# Nanobody substitutions against a Novosphingobium umbonatum DNA-binding protein

The target was a DNA-binding protein from Novosphingobium umbonatum.

Target sequence: MGLPMKQEAALESQNHLMKTEEAGRYLGLSSSLLNKLRLTGGGPVFVRLAGRAIRYRKADLDAWVNASVMASTSAYPESTGAAA

Starting nanobody, numbered sequentially along the chain: QVQLQESGGGLVQAGGSLRLSCTYSGQTSDILLMGWFRQAPGKERETVATIYLSPSSPQYADAVKGRFTISRDNAKDTVYLEMNSLKPEDTAVYYCASLSLGSDGKFTANWGQGTQVTVSS

All structures and outcomes here were computed predictions, not experimental measurements.

## Design 1: L33F/A109W

L33F/A109W greatly impaired predicted binding relative to the starting nanobody. Leu33 in CDR1 had rested against target Val65, while Ala109 in CDR3 had only grazed target Val69 and Ser72. The variant could not be placed reliably on the target. The aromatic rings may have crowded this surface, but neither could be blamed alone, and both were dropped.

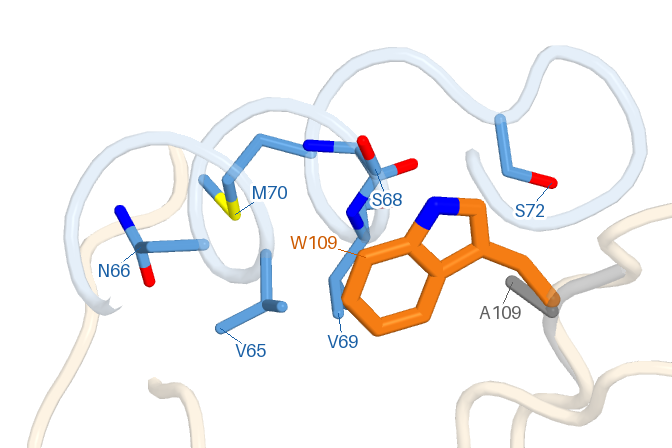
A109W overlaid on the earlier pose near target Val69 and Ser72, with the old side chain gray, the new one orange and target residues blue. Throughout, dashed lines are the polar contacts of just the one model drawn; the text counts only contacts that most of the models share.

## Design 2: F107L/T108S

The F107L/T108S form was predicted to perform better than the starting nanobody. In CDR3, Leu107 lay against target Trp64 and Ser68, as the phenylalanine had, and position 108 made no lasting contact with either side chain. Nearby, binder Ala109 gained packing against target Val69, suggesting that the loop had settled differently. Both substitutions were carried forward.

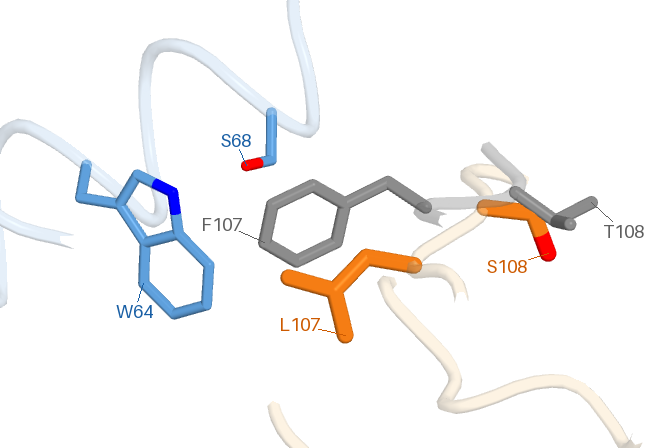
F107L/T108S beside target Trp64 and Ser68.

## Design 3: Y52I/S100A

Carrying Y52I/S100A, the binder was expected to bind far worse than the best design so far, design 2. Tyr52 in CDR2 had packed against target Tyr26, Leu27 and Val65 and hydrogen-bonded to Asp62, a bond isoleucine's side chain cannot make. Ser100 had no stable target contact, although it might have supported the shape of CDR3. No reliable pose emerged to separate these possibilities, and the pair was discarded.

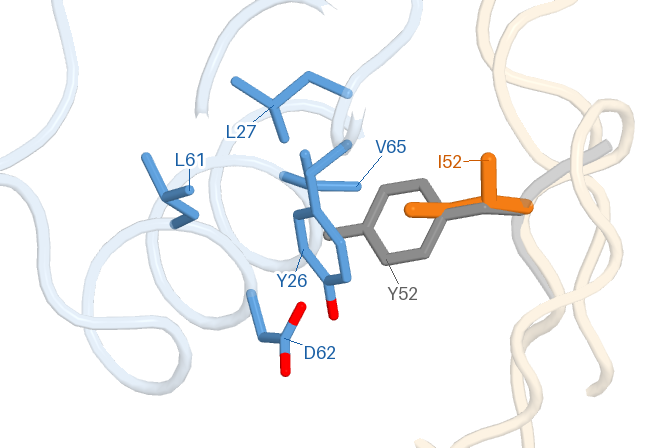
Y52I overlaid on the earlier pose among target Tyr26, Leu27, Asp62 and Val65.

## Design 4: Y52K/S54I

For the Y52K/S54I variant, predicted binding strength shrank sharply from that of design 2. Lysine put a flexible, charged chain where binder Tyr52 had covered a largely hydrophobic patch, plausibly a poor exchange despite the nearby target Asp62. Ser54 in CDR2 had only brushed target Arg25 and Gly28. The variant had no dependable placement and was not kept.

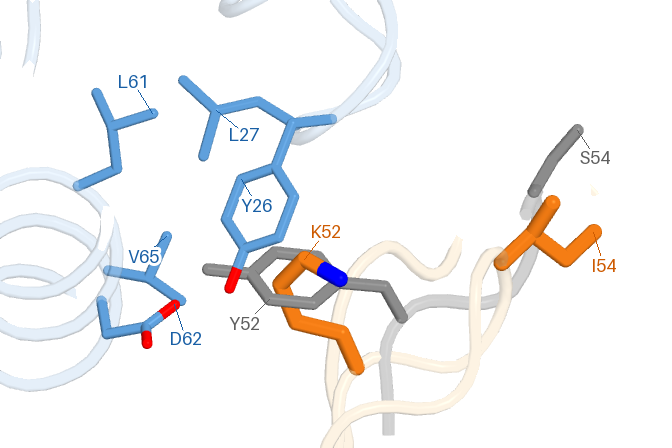
Y52K/S54I with target Tyr26, Leu27, Asp62 and Val65.

## Design 5: L32Y/A109L

Introducing L32Y/A109L gave much looser modelled binding than design 2. Leu32 in CDR1 had packed against target Leu29, and binder Ala109 against target Val69. Both replacements added bulk where the surfaces already met, so crowding was a possible cause, though the pose was too uncertain to show it. Design 2 remained the base.

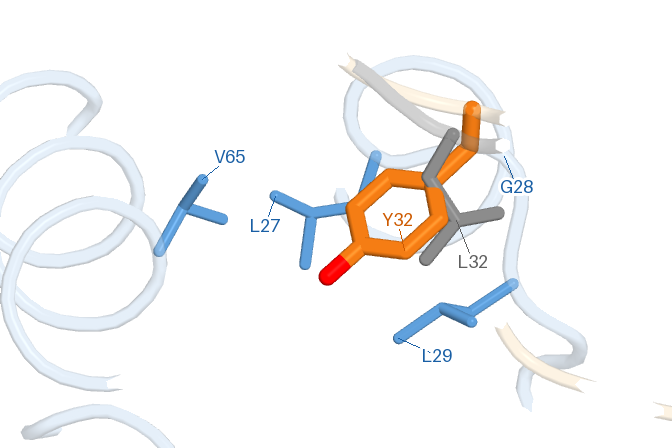
L32Y overlaid on the earlier pose near target Leu27, Gly28 and Leu29.

## Design 6: D30K/P55S

Computed binding strength for D30K/P55S seemed higher than for design 2. In CDR2, Pro55 had lightly touched target Arg25 and Tyr26, and Ser55 only skimmed Tyr26. However, binder Ser54 gained hydrogen bonds to the backbone of both target residues, perhaps because removing proline freed the loop. Position 30 in CDR1 made no steady contact before or after, but its charge reversal could also have contributed. Both substitutions were kept.

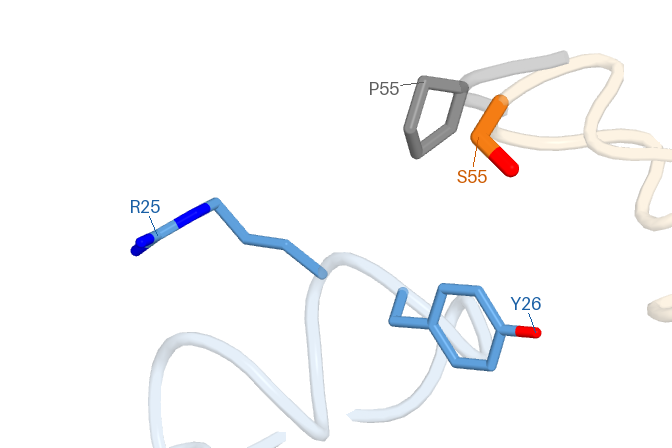
P55S beside target Arg25 and Tyr26.

## Design 7: S54A/G105E

S54A/G105E improved predicted binding over design 6. In CDR3, Gly105 had scarcely reached target Leu33, whereas Glu105 packed against it and formed a salt bridge with target Lys36. Glutamate suits such a site, offering methylene groups to the leucine and a negative charge to the lysine. Binder Ala54 gave up the serine's hydrogen bonds and only grazed target Arg25 through Gly28. The new CDR3 contacts may have outweighed that loss, and both substitutions were carried forward.

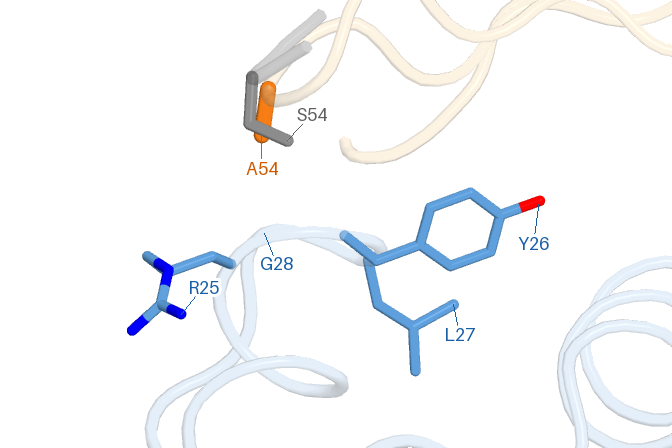
S54A beside target Arg25, Tyr26, Leu27 and Gly28.

## Design 8: Y52R/S108K

The Y52R/S108K form was predicted to perform far worse than the best design so far, now design 7. Binder Arg52 formed a salt bridge with target Asp62 and both packed against and hydrogen-bonded to Tyr26, but no longer covered Leu27 or Val65. Binder Ser55 and Ser57 also lost their hold on target Tyr26, while Lys108, like the serine, found no steady partner. Charge pairing apparently could not replace the hydrophobic packing, and the pair was dropped.

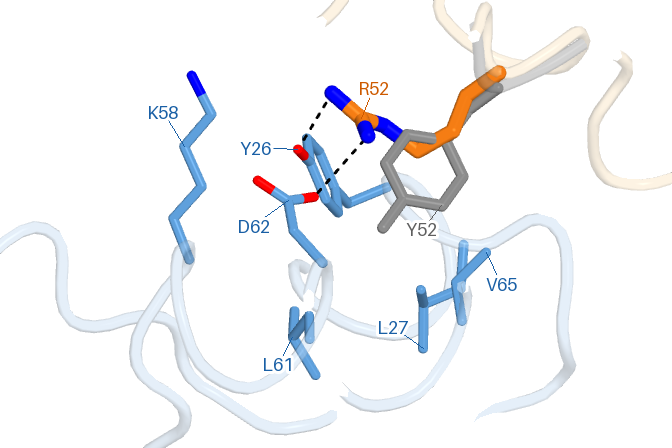
Y52R among target Tyr26, Leu27, Lys58, Asp62 and Val65.

## Design 9: T28G/Y52I

Carrying T28G/Y52I, the binder was expected to bind much like design 7. Binder Ile52 lost contact with target Asp62 but preserved the packing against Tyr26, Leu27 and Val65. Position 28 in CDR1 had no stable contact in either form. Binder Lys30 replaced Leu32 against target Gly28, adding a backbone hydrogen bond, and binder Ser57 replaced Gln59 in bonding to target Tyr26.

Isoleucine was therefore tolerable here, suggesting that design 3 had suffered from S100A or from its different sequence background. Neither substitution was adopted.

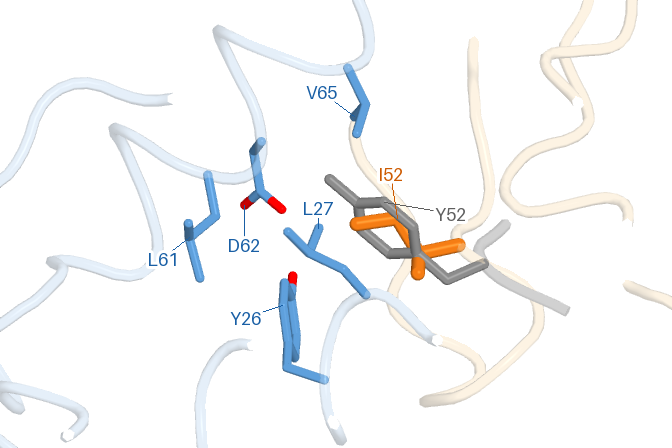
Y52I among target Tyr26, Leu27, Asp62 and Val65.

## Design 10: Y52T/E105G

For the Y52T/E105G variant, predicted binding strength fell below that of design 7. The binder's small Thr52 packed only against target Tyr26, and Gly105 lost the salt bridge to target Lys36 and most contact with target Leu33. Binder Ser57 gained hydrogen bonds to target Tyr26 and Lys58, and binder Gln59 switched its bond from Tyr26 to Asp62. These apparently did not compensate. Either substitution could have caused the decline, and both were discarded.

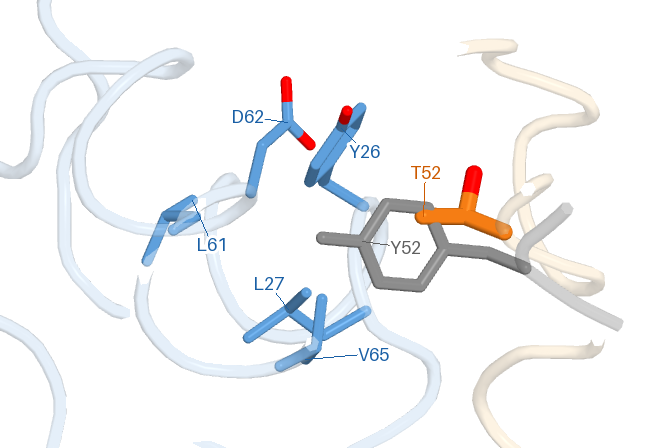
Y52T with target Tyr26, Leu27, Asp62 and Val65.

## Design 11: L32V/Y52I

Introducing L32V/Y52I left modelled binding about level with design 7. The shorter binder Val32 gave up packing against target Gly28 and Leu29 for glancing contacts. Binder Ile52 again covered target Tyr26, Leu27 and Val65. Binder Gln59 moved its hydrogen bond to target Asp62, and binder Ser57 bonded to Tyr26, possibly making up for the missing tyrosine hydroxyl. Design 7 was retained.

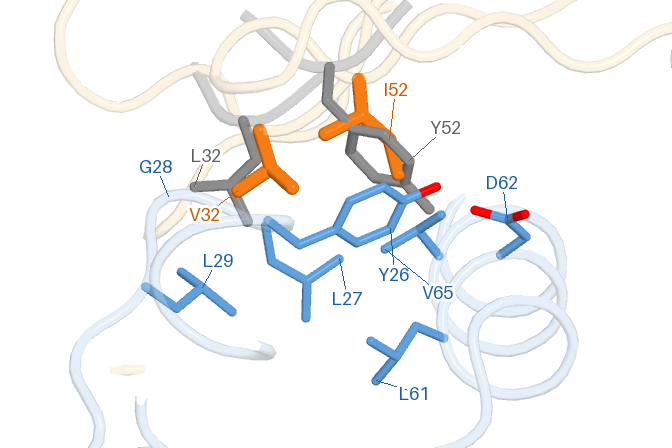
L32V/Y52I near target Tyr26, Leu27, Leu29 and Val65.

## Design 12: L107Y/A109H

Computed binding strength for L107Y/A109H seemed far lower than for design 7. Binder Leu107 had packed against target Trp64, whereas Tyr107 packed against and hydrogen-bonded to both Trp64 and Ser68. Binder His109 reached target Ser72 and the Ser68 backbone but lost alanine's packing against Val69.

Other packing shifted too: binder Leu101 gained target Trp64, while binder Glu105 left target Leu33 and binder Leu32 left target Gly28. The larger polar rings may have displaced CDR3, though the contacts did not clearly explain so large a decline. Both were dropped.

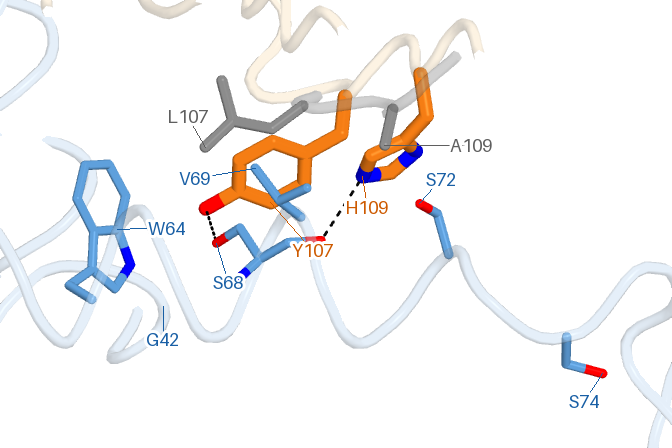
L107Y/A109H beside target Trp64, Ser68, Val69 and Ser72.

## Design 13: Y52P/L107M

Y52P/L107M impaired predicted binding relative to design 7. Binder Met107 kept leucine's contact with target Trp64, but binder Pro52 retained only target Tyr26. Hydrogen bonds from binder Thr47 to target Asn66 and from binder Gln59 to target Tyr26 also disappeared. As with threonine, the lost cover over target Leu27 and Val65 offered a plausible explanation. The pair was not kept.

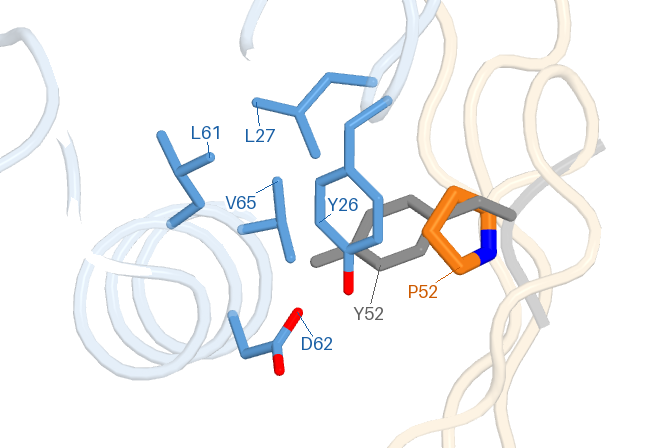
Y52P among target Tyr26, Leu27, Asp62 and Val65.

## Design 14: Q59L/A109T

The Q59L/A109T form was predicted to perform on a par with design 7. In CDR2, Leu59 stayed against target Asp62 but lacked glutamine's hydrogen bond to Tyr26. Binder Thr109 exchanged packing against target Val69 for a hydrogen bond to its backbone, and binder Leu99 lost target Val65. These changes may have been minor or may have cancelled out. Design 7 remained the base.

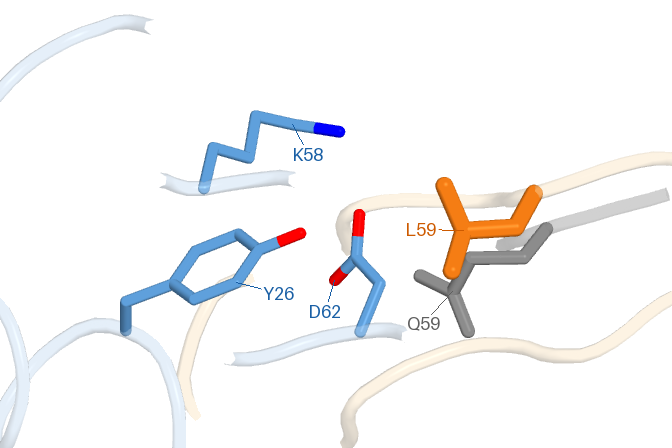
Q59L near target Tyr26, Lys58 and Asp62.

## Design 15: P58I/L107F

Carrying P58I/L107F, the binder was expected to bind about as well as design 7. Position 58 in CDR2 made no lasting contact either way. Binder Phe107 reached target Leu29 and Ser68 as well as Trp64, and framework Trp111 gained target Tyr76. Against that, binder Thr47 and Leu99 lost target Asn66 and Val65, respectively. The result cautioned against crediting design 2 to leucine alone, and neither substitution was adopted.

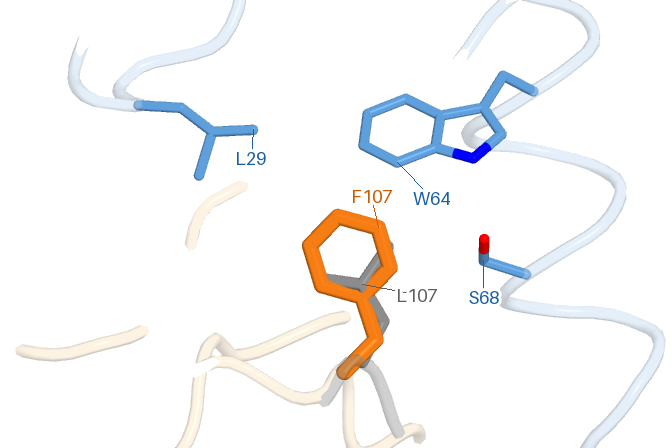
L107F beside target Leu29, Trp64 and Ser68.

## Design 16: Q59M/L99P

For the Q59M/L99P variant, predicted binding strength dropped far below that of design 7. Leu99 in CDR3 had spanned target Val65, Ser68 and Val69 along a helix, whereas proline reached only Val69. Binder Met59 stayed against target Asp62 without bonding to Tyr26, much like the leucine tolerated in design 14. That made L99P the likelier cause, through lost packing or a constrained backbone, although it was not tested alone. Both were discarded.

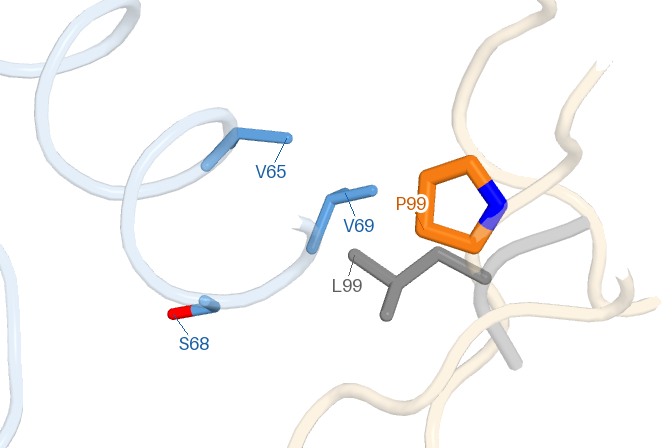
L99P beside target Val65, Ser68 and Val69.

## The resulting nanobody

Design 7 was the best overall, combining F107L/T108S, D30K/P55S and S54A/G105E. It was predicted to bind far better than the starting nanobody, and its interface was modelled with confidence.

Final sequence: QVQLQESGGGLVQAGGSLRLSCTYSGQTSKILLMGWFRQAPGKERETVATIYLASSSPQYADAVKGRFTISRDNAKDTVYLEMNSLKPEDTAVYYCASLSLGSDEKLSANWGQGTQVTVSS

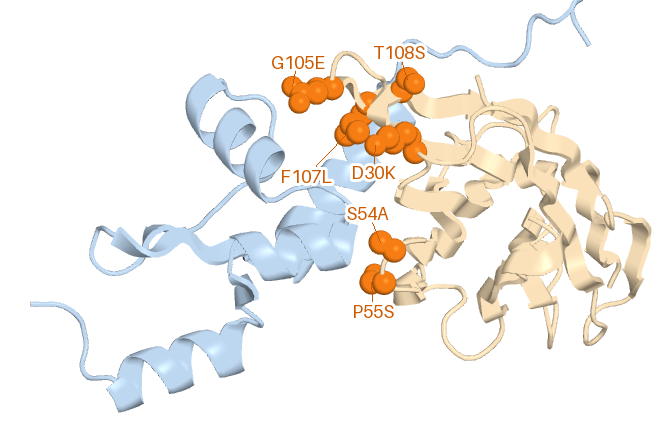
The final complex, with the target pale blue, the binder pale orange and side chains that differ from the start as orange spheres.

## What the predictions favored

The predictions favored a hydrophobic side chain at binder position 52 able to cover target Tyr26, Leu27 and Val65. Tyrosine did so while also bonding to Asp62, and isoleucine sufficed in some combinations. Designs with lysine, arginine, threonine or proline there all fared worse. Nearby, binder Ser55, Ser57 and Gln59 engaged target Tyr26, although the glutamine's bond appeared replaceable.

Along the target helix from Trp64 to Met70, the favored surface was mostly nonpolar: binder Leu33, Phe37, Leu99 and Trp111, with leucine or phenylalanine at 107 and a small alanine or threonine at 109. Binder Leu32 covered target Gly28 and Leu29, while binder Leu101 and Glu105 met target Leu33, with the glutamate also pairing with Lys36.

Because substitutions came in pairs, these preferences remained inferences. The predictions argued against bulky residues at binder position 109, proline at 99, and trading hydrophobic packing at 52 for polar contacts.